The binder covered a mostly helical face of a STAS domain-containing protein from Streptomyces. On this surface, leucine, alanine and tyrosine side chains lay alongside a histidine, a glutamine and a few charged groups. All structures and binding effects described here were computed, and none was measured.

Target sequence: MSVEAEVTVTVVDDVRIVRVAGDYDAEGAETLAHALALPAETGTSGTVVDLAKVTFADSSFLHTLLAAQYRHQTSGIPLVLAEVTPVLQRLLELTDVARAFTVAQTVPTATETVHARKSSTRRQ

Starting binder, a 93-residue minibinder: SERLRRFLESSEKPADEYEELLREIEDGEISVEDEPTRIFLYAGAAELRILKDILRRRAEREGPDEIREEVREFYDRAEEIIEEIEELLEEHQ

This is the structural model for those sequences.
């Protein structure tokens, strides 16, 4: 089953939810990179990447996630992966990059994680 | 051939990004002591090792001479970036 890569972005409670679906090659990775870019005008609390519908991914997909994580982290903006499939989880662990990511089981939990991380740095 | 050229072009983007990060560290704009930076550099070396080996294999199997030369140039570039990353991380333990 070959499903063309599709990326959609919605904003819920000041959190960008980036839904990723289909098979990812280099072209799909470029589309995803654009969706994950931090827009200068959007003041969001963070980004959730919904991975539930990813059916195939290669190294360019992994790089896109790594680069997005780095840029979010250096900007002080949380990024959380949600709905990571067992296959993708295994890939992240085999490449020793799993510790770079924050992972949540579901999109609602990932959204709560984003909010918790954004607000906790101000508490005394 | 067209697919190989596209793969080469998409692989050059990560290499460009890591080279710029290394320059920013040299200029003092980004600290290598910053944990997210160290993790990204470590992952970058691993990524470039995979990319350079895949590109070399594909070019040897199916590439015309011009593309094979471009891939060899990328391979050498990637090795230099990897070495610089490893030296930097070792220096700043």

The starting model met the target with its first two helices. From helix 1, Pro14 and Tyr18 rested against the target's His63, and Lys13 formed a salt bridge with the target's Glu30. From helix 2, Phe40 lay across the target's Leu66, Ala67 and Tyr70, while Glu47 hydrogen-bonded to its His63. Each trial mutated the incumbent, meaning the best binder so far, and was judged against it.

## Trial 1: Position 14

Changing Pro14 to Lys in helix 1 was predicted to be damaging. The proline had rested against the target's His63, and with lysine the binder could not be placed reliably. A compact, rigid ring may have suited this spot better than a long, charged chain. The starting design remained the incumbent.

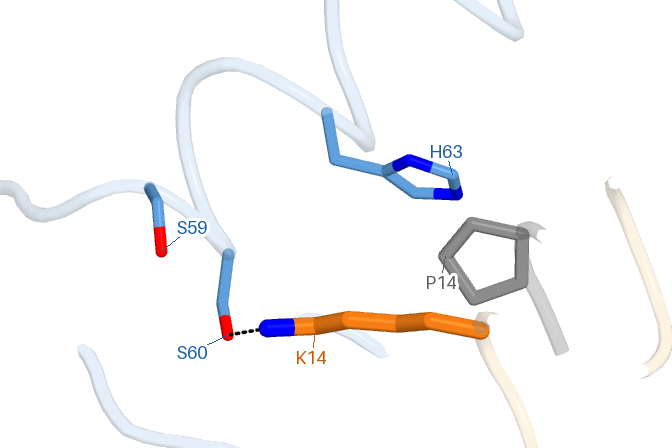
Pro14 to Lys near the target's Ser59, Ser60 and His63, with the old side chain in gray, the new one in orange and target residues in blue. Throughout, dashed lines are the polar contacts of just the one model drawn; the text goes by what most predictions agree on, which may be fewer bonds.

## Trial 2: Positions 7 and 39

With Phe7 to Leu and Ile39 to Asn, the design was expected to be a stronger binder, and it became the incumbent. In helix 1, Phe7 had made no consistent contact, whereas leucine grazed the target's Ser59. In helix 2, Ile39 had leaned on the target's Ala100, and asparagine instead brushed its Gln73. An amide is a plausible neighbor for glutamine, but these faint contacts did not explain the gain or assign it to either mutation.

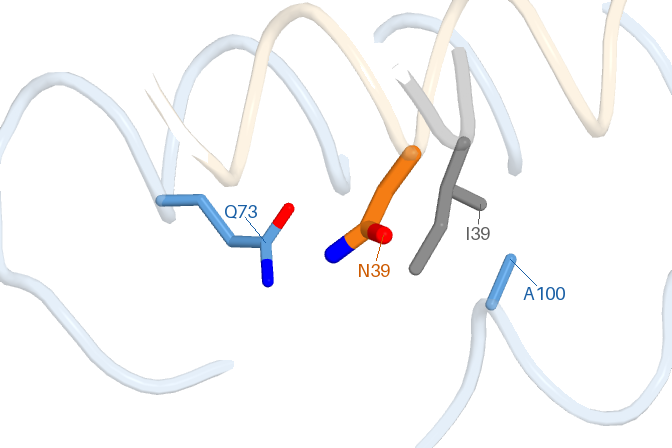
Ile39 to Asn beside the target's Gln73 and Ala100.

## Trial 3: Positions 13, 39 and 51

Lys13 to Asn, Asn39 to Gln and Leu51 to Tyr together gave what was expected to be a weaker binder, and were dropped. Position 13 lost its positive charge and its by then marginal contact with the target's Glu30. The longer Gln39 only skimmed the target's Gln73 and Arg99. In helix 2, Leu51 had sat snugly against the target's Ser59, which tyrosine scarcely reached. Any of these could have contributed.

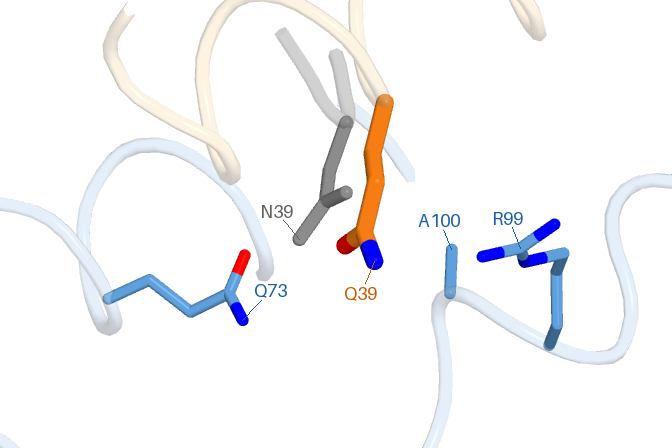
Asn39 to Gln with the target's Gln73, Arg99 and Ala100.

## Trial 4: Positions 42 and 46

The helix 2 pair Tyr42 to Lys and Ala46 to Leu was predicted to be damaging, so the incumbent stood. Tyr42 had hydrogen-bonded to the target's Asp96 and lain against both Asp96 and Arg99. Lysine, despite its complementary charge, made only glancing contact with the aspartate. Leu46 pressed on the target's Thr95, where alanine had just brushed Thr95 and Val97. Losing the tyrosine's contacts may have outweighed that packing, or the leucine may itself have been too bulky.

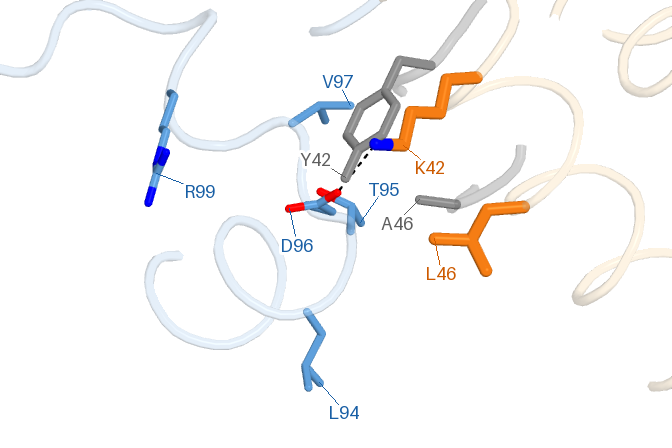
Tyr42 to Lys and Ala46 to Leu along the target's Thr95, Asp96, Val97 and Arg99.

## Trial 5: Positions 2 and 50

Glu2 to Arg with Ile50 to Leu was predicted to be advantageous, and both were carried forward. Position 2, in helix 1, had no lasting target contact in either form. Position 50, in helix 2, lay against the target's Thr95 before and after. The contacts thus left the gain unexplained, though leucine generally suits a helix better than isoleucine does.

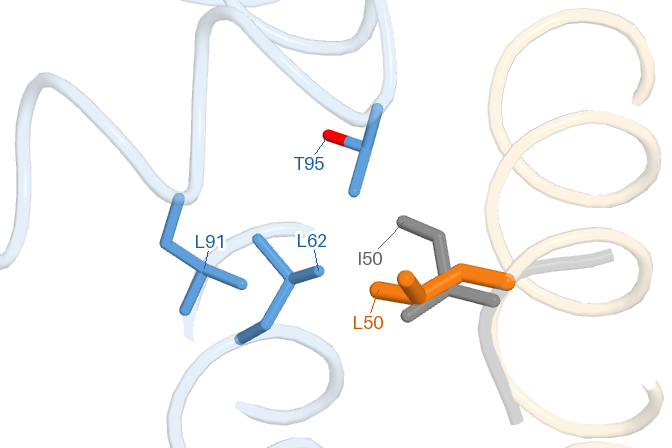
Ile50 to Leu near the target's Leu62, Leu91 and Thr95.

## Trial 6: Positions 17 and 47

Together, Glu17 to Asp and Glu47 to Ile were predicted to be tolerated, without enough benefit to replace the incumbent. Both glutamates, one from each helix, had hydrogen-bonded to the target's His63 and lain against it. The shorter Asp17 preserved those interactions. Ile47 gave them up and settled against the target's Leu62 and Leu66, apparently an even trade of polar for nonpolar contact in this pairing.

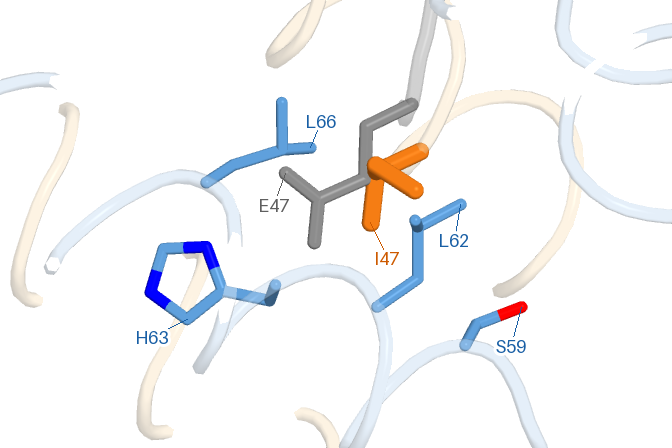
Glu47 to Ile among the target's Ser59, Leu62, His63 and Leu66.

## Trial 7: Positions 14 and 34

A much weaker binder was expected from Pro14 to Leu with Asp34 to Glu, and neither was kept. No dependable binding arrangement emerged. Asp34 had been a loop residue without persistent target contact, while Pro14 had touched the target's His63. Alongside trial 1, this suggested that proline's shape or backbone constraint mattered more than nonpolar character, although the loop mutation could not be excluded.

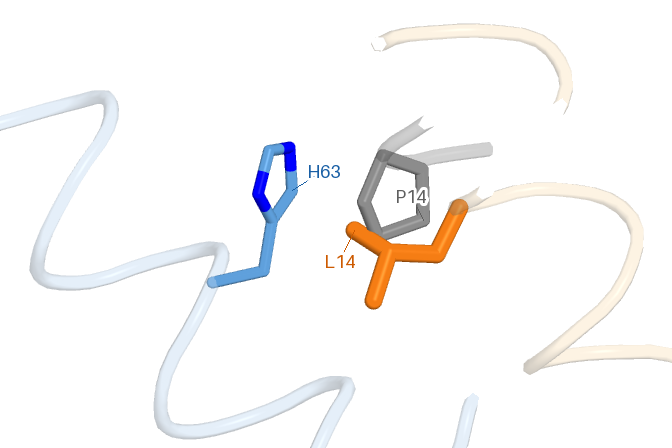
Pro14 to Leu next to the target's His63.

## Trial 8: Position 47

On its own, Glu47 to Ile was predicted to be damaging and was not adopted. Isoleucine lay against the target's His63 and Leu66 but could not reproduce the glutamate's hydrogen bond to the histidine. The contrast with trial 6 suggested that Asp17 had compensated there, perhaps by letting the isoleucine settle differently.

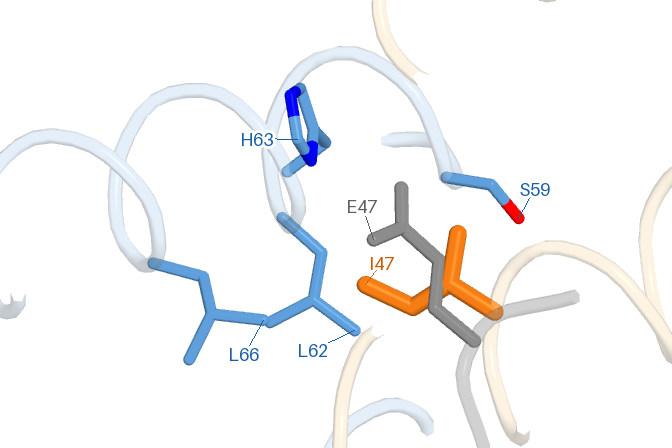
Glu47 to Ile, with the target's Ser59, Leu62, His63 and Leu66.

## Trial 9: Position 47

Glu47 to Arg was predicted to be severely damaging, and the incumbent kept its glutamate. The variant had no trustworthy placement on the target. Arginine replaced a hydrogen-bond acceptor beside the target's His63 with a larger, positively charged donor. That mismatch could explain why it fared worse than isoleucine, which removed the acceptor without reversing the charge.

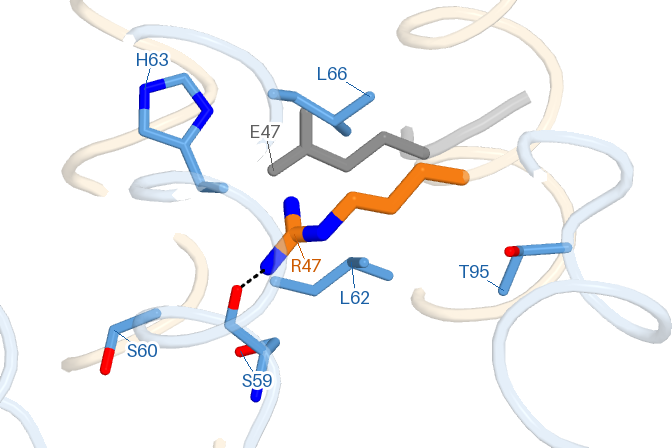
Glu47 to Arg near the target's Ser59, Leu62, His63 and Leu66.

## Trial 10: Positions 21, 37 and 46

Leu21 to Val, Thr37 to Val and Ala46 to Gly yielded a design expected to be a stronger binder, which took over as incumbent. Position 21 in helix 1 and position 37 in helix 2 only grazed the target's Tyr70, before and after. Gly46 kept a light touch on the target's Thr95 and lost alanine's on Val97. Smaller side chains at 21 and 46 might have eased the fit, but the contacts showed no clear cause.

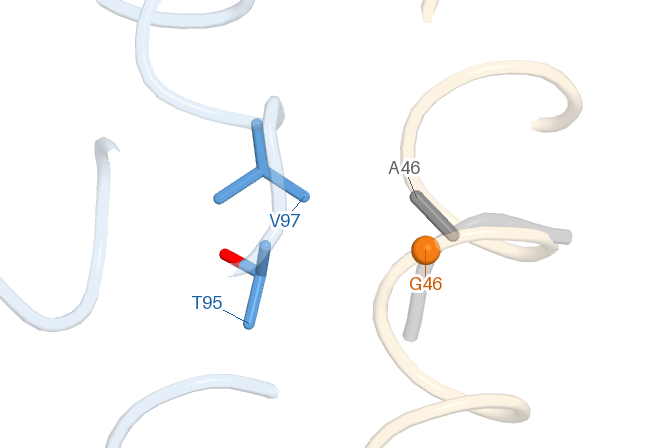
Ala46 to Gly opposite the target's Thr95 and Val97.

## Trial 11: Position 10

Ser10 to Ala in helix 1 was predicted to be neutral, leaving the incumbent in place. Both side chains just brushed the target's Ser60, so the serine hydroxyl appeared to contribute little.

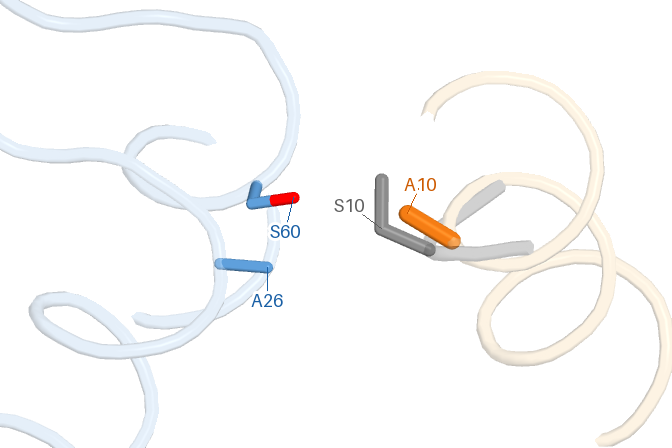
Ser10 to Ala near the target's Ala26 and Ser60.

## Trial 12: Position 17

The Glu17 to Arg variant was expected to be a weaker binder and was set aside. Glutamate's hydrogen bond and packing with the target's His63 gave way to a slight contact with its Tyr70. Since aspartate had preserved the bond in trial 6, a carboxylate seemed to matter more here than exact length.

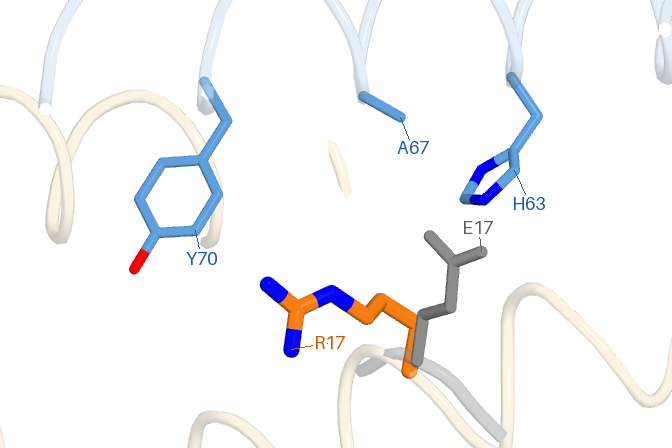
Glu17 to Arg with the target's His63, Ala67 and Tyr70.

## Trial 13: Position 51

For Leu51 to Gly, the prediction was a far weaker binder, so leucine stayed. It had rested on the target's Ser59, and without it the complex could not be modelled with confidence. Glycine both removed that packing and may have loosened helix 2. The looser contact of tyrosine in trial 3 hinted that fit mattered as well as bulk.

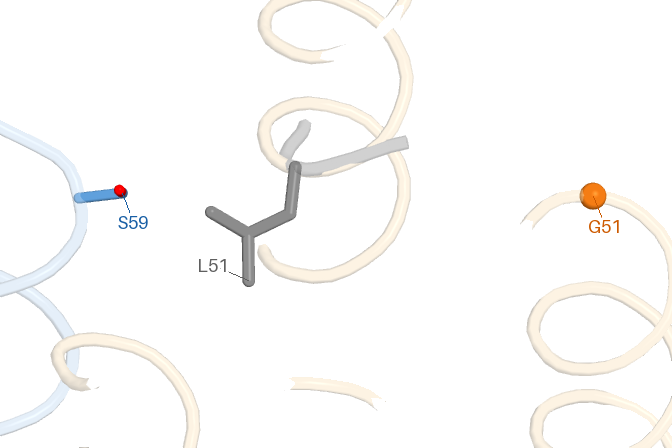
Leu51 to Gly by the target's Ser59, with the variant laid onto the earlier design's pose.

## Trial 14: Positions 13, 39 and 40

Combining Lys13 to Glu, Asn39 to Arg and Phe40 to Leu was predicted to be highly damaging, and all were discarded. The variant found no convincing position on the target. Lys13 had formed a salt bridge with the target's Glu30, which a glutamate would tend to repel. Arginine added bulk and charge where Asn39 had skimmed the target's Gln73. Leucine removed the ring that had spanned the target's Leu66, Ala67 and Tyr70. These possible costs could not be separated.

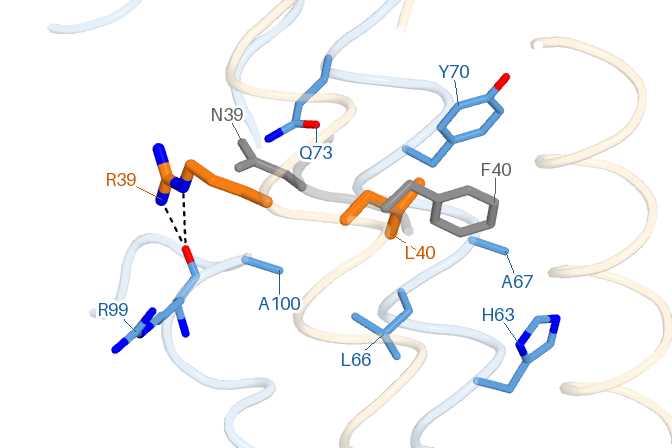
Phe40 to Leu and Asn39 to Arg facing the target's Leu66, Ala67, Tyr70, Gln73 and Arg99.

## Trial 15: Positions 36 and 40

Pro36 to Gly with Phe40 to Leu, both in helix 2, was expected to make a much weaker binder, and the incumbent held. Pro36 had nestled against the target's Tyr70, Gln73 and Thr74, whereas glycine only grazed Gln73. Leu40 retained contact with the target's Tyr70 but not Leu66 or Ala67.

The rest of the interface shifted too. The binder's Val21 and Glu24 engaged the target's Tyr70, and its Asn39 met the target's Arg99. Meanwhile, Glu17 and Tyr18 lost their packing with the target's His63, and Tyr42 its hydrogen bond to the target's Asp96. The two rings may jointly have held the binder in register.

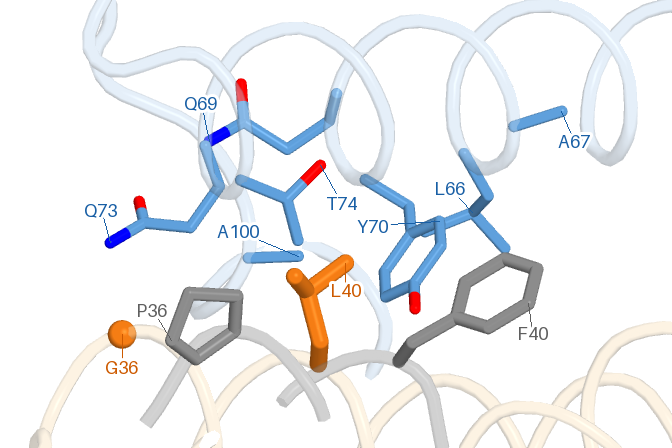
Phe40 to Leu and Pro36 to Gly over the target's Leu66, Ala67, Tyr70, Gln73 and Thr74.

## Trial 16: Position 50

Leu50 to Tyr was predicted to be advantageous and entered the incumbent. Leucine had rested on the target's Thr95, and tyrosine kept that contact while extending to its Leu91 and Leu94. The broad ring probably covered nonpolar surface that the smaller side chain had left exposed.

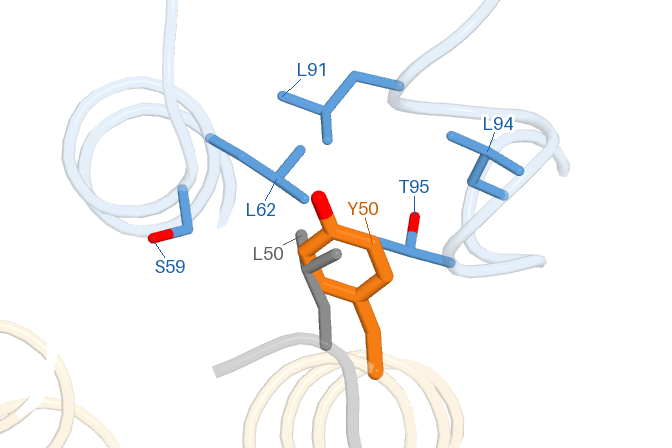
Leu50 to Tyr near the target's Leu91, Leu94 and Thr95.

## Trial 17: Position 32

The loop mutation Val32 to Ile was predicted to be tolerated, with no clear gain, and was not retained. Neither residue made consistent contact with the target, in keeping with the lack of effect.

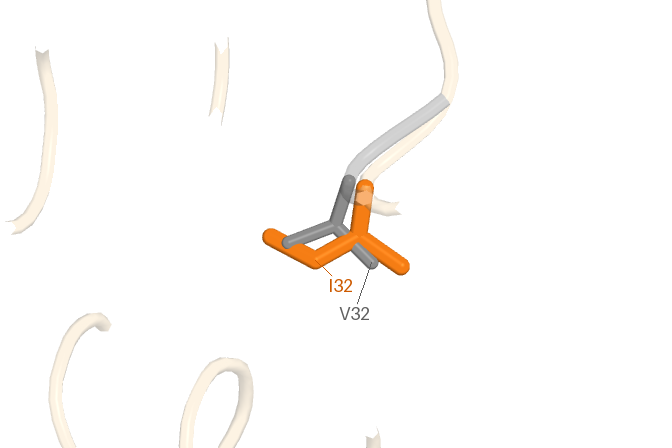
Val32 to Ile, with no target residue close enough to be drawn.

## Trial 18: Positions 17, 47 and 50

Glu17 to Asp, Glu47 to Ile and Tyr50 to Leu were together predicted to be very damaging, and the incumbent was unchanged. Asp17 maintained the hydrogen bond to the target's His63. Ile47 lost its own, lying instead against the target's Leu62, His63 and Thr95. Leu50 kept the target's Thr95 but let go of Leu91 and Leu94.

Elsewhere, the binder's Val37 and Phe40 gained packing with the target's Tyr70 and His63, respectively, while Asn39 lost a hydrogen bond to the target's Gln73. Undoing trial 16 probably accounted for part of the decline. The other two mutations, tolerated in trial 6, may also have suited this later background less well.

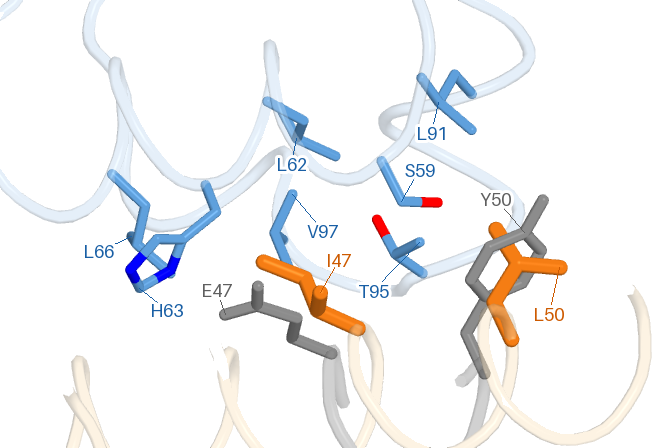
Glu47 to Ile and Tyr50 to Leu near the target's Leu62, His63, Leu66, Leu91 and Thr95.

## The final design

The best design came from trial 16 and was expected to be a far stronger binder than the starting one, with a confidently modelled interface. It differed from the start by Glu2 to Arg, Phe7 to Leu, Leu21 to Val, Thr37 to Val, Ile39 to Asn, Ala46 to Gly and Ile50 to Tyr.

Final sequence: SRRLRRLLESSEKPADEYEEVLREIEDGEISVEDEPVRNFLYAGAGELRYLKDILRRRAEREGPDEIREEVREFYDRAEEIIEEIEELLEEHQ

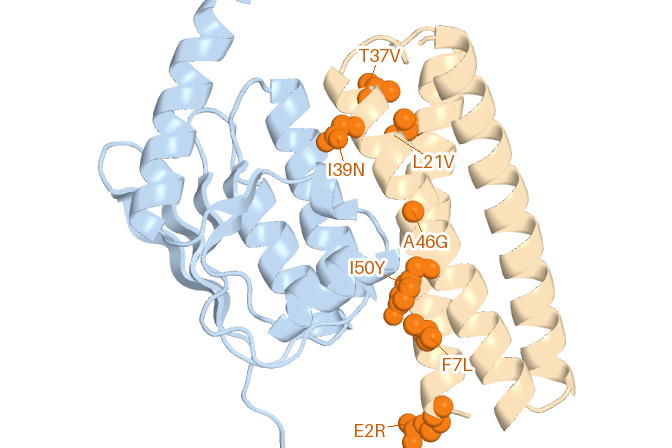
The whole final complex, with the target in pale blue, the binder in pale orange and side chains that differ from the start as orange spheres.

## What this target wants

Around the target's His63, the predictions favored carboxylates at binder positions 17 and 47, with Pro14 and Tyr18 packed alongside. Isoleucine at 47 was tolerated only with Asp17, and only in an earlier background.

Across the target's Leu66, Ala67 and Tyr70, they favored keeping Phe40, flanked by Pro36 near the target's Gln73 and Thr74, though neither was mutated alone. The small Ala43 fitted against the target's Leu66 and Val97, and the amide of Asn39 hydrogen-bonded to the target's Gln73 and the backbone of its Ala100. The clearest single predicted gain came from a large aromatic at binder position 50, covering the target's Leu91, Leu94 and Thr95. Leucine was preferred at binder position 51, beside the target's Ser59.

The predictions argued against replacing the binder's Pro14, placing arginine at 17 or 47, and stripping position 51 to glycine. More tentatively, since the evidence came from combined mutations, they favored retaining Lys13 and Tyr42 and keeping position 46 small.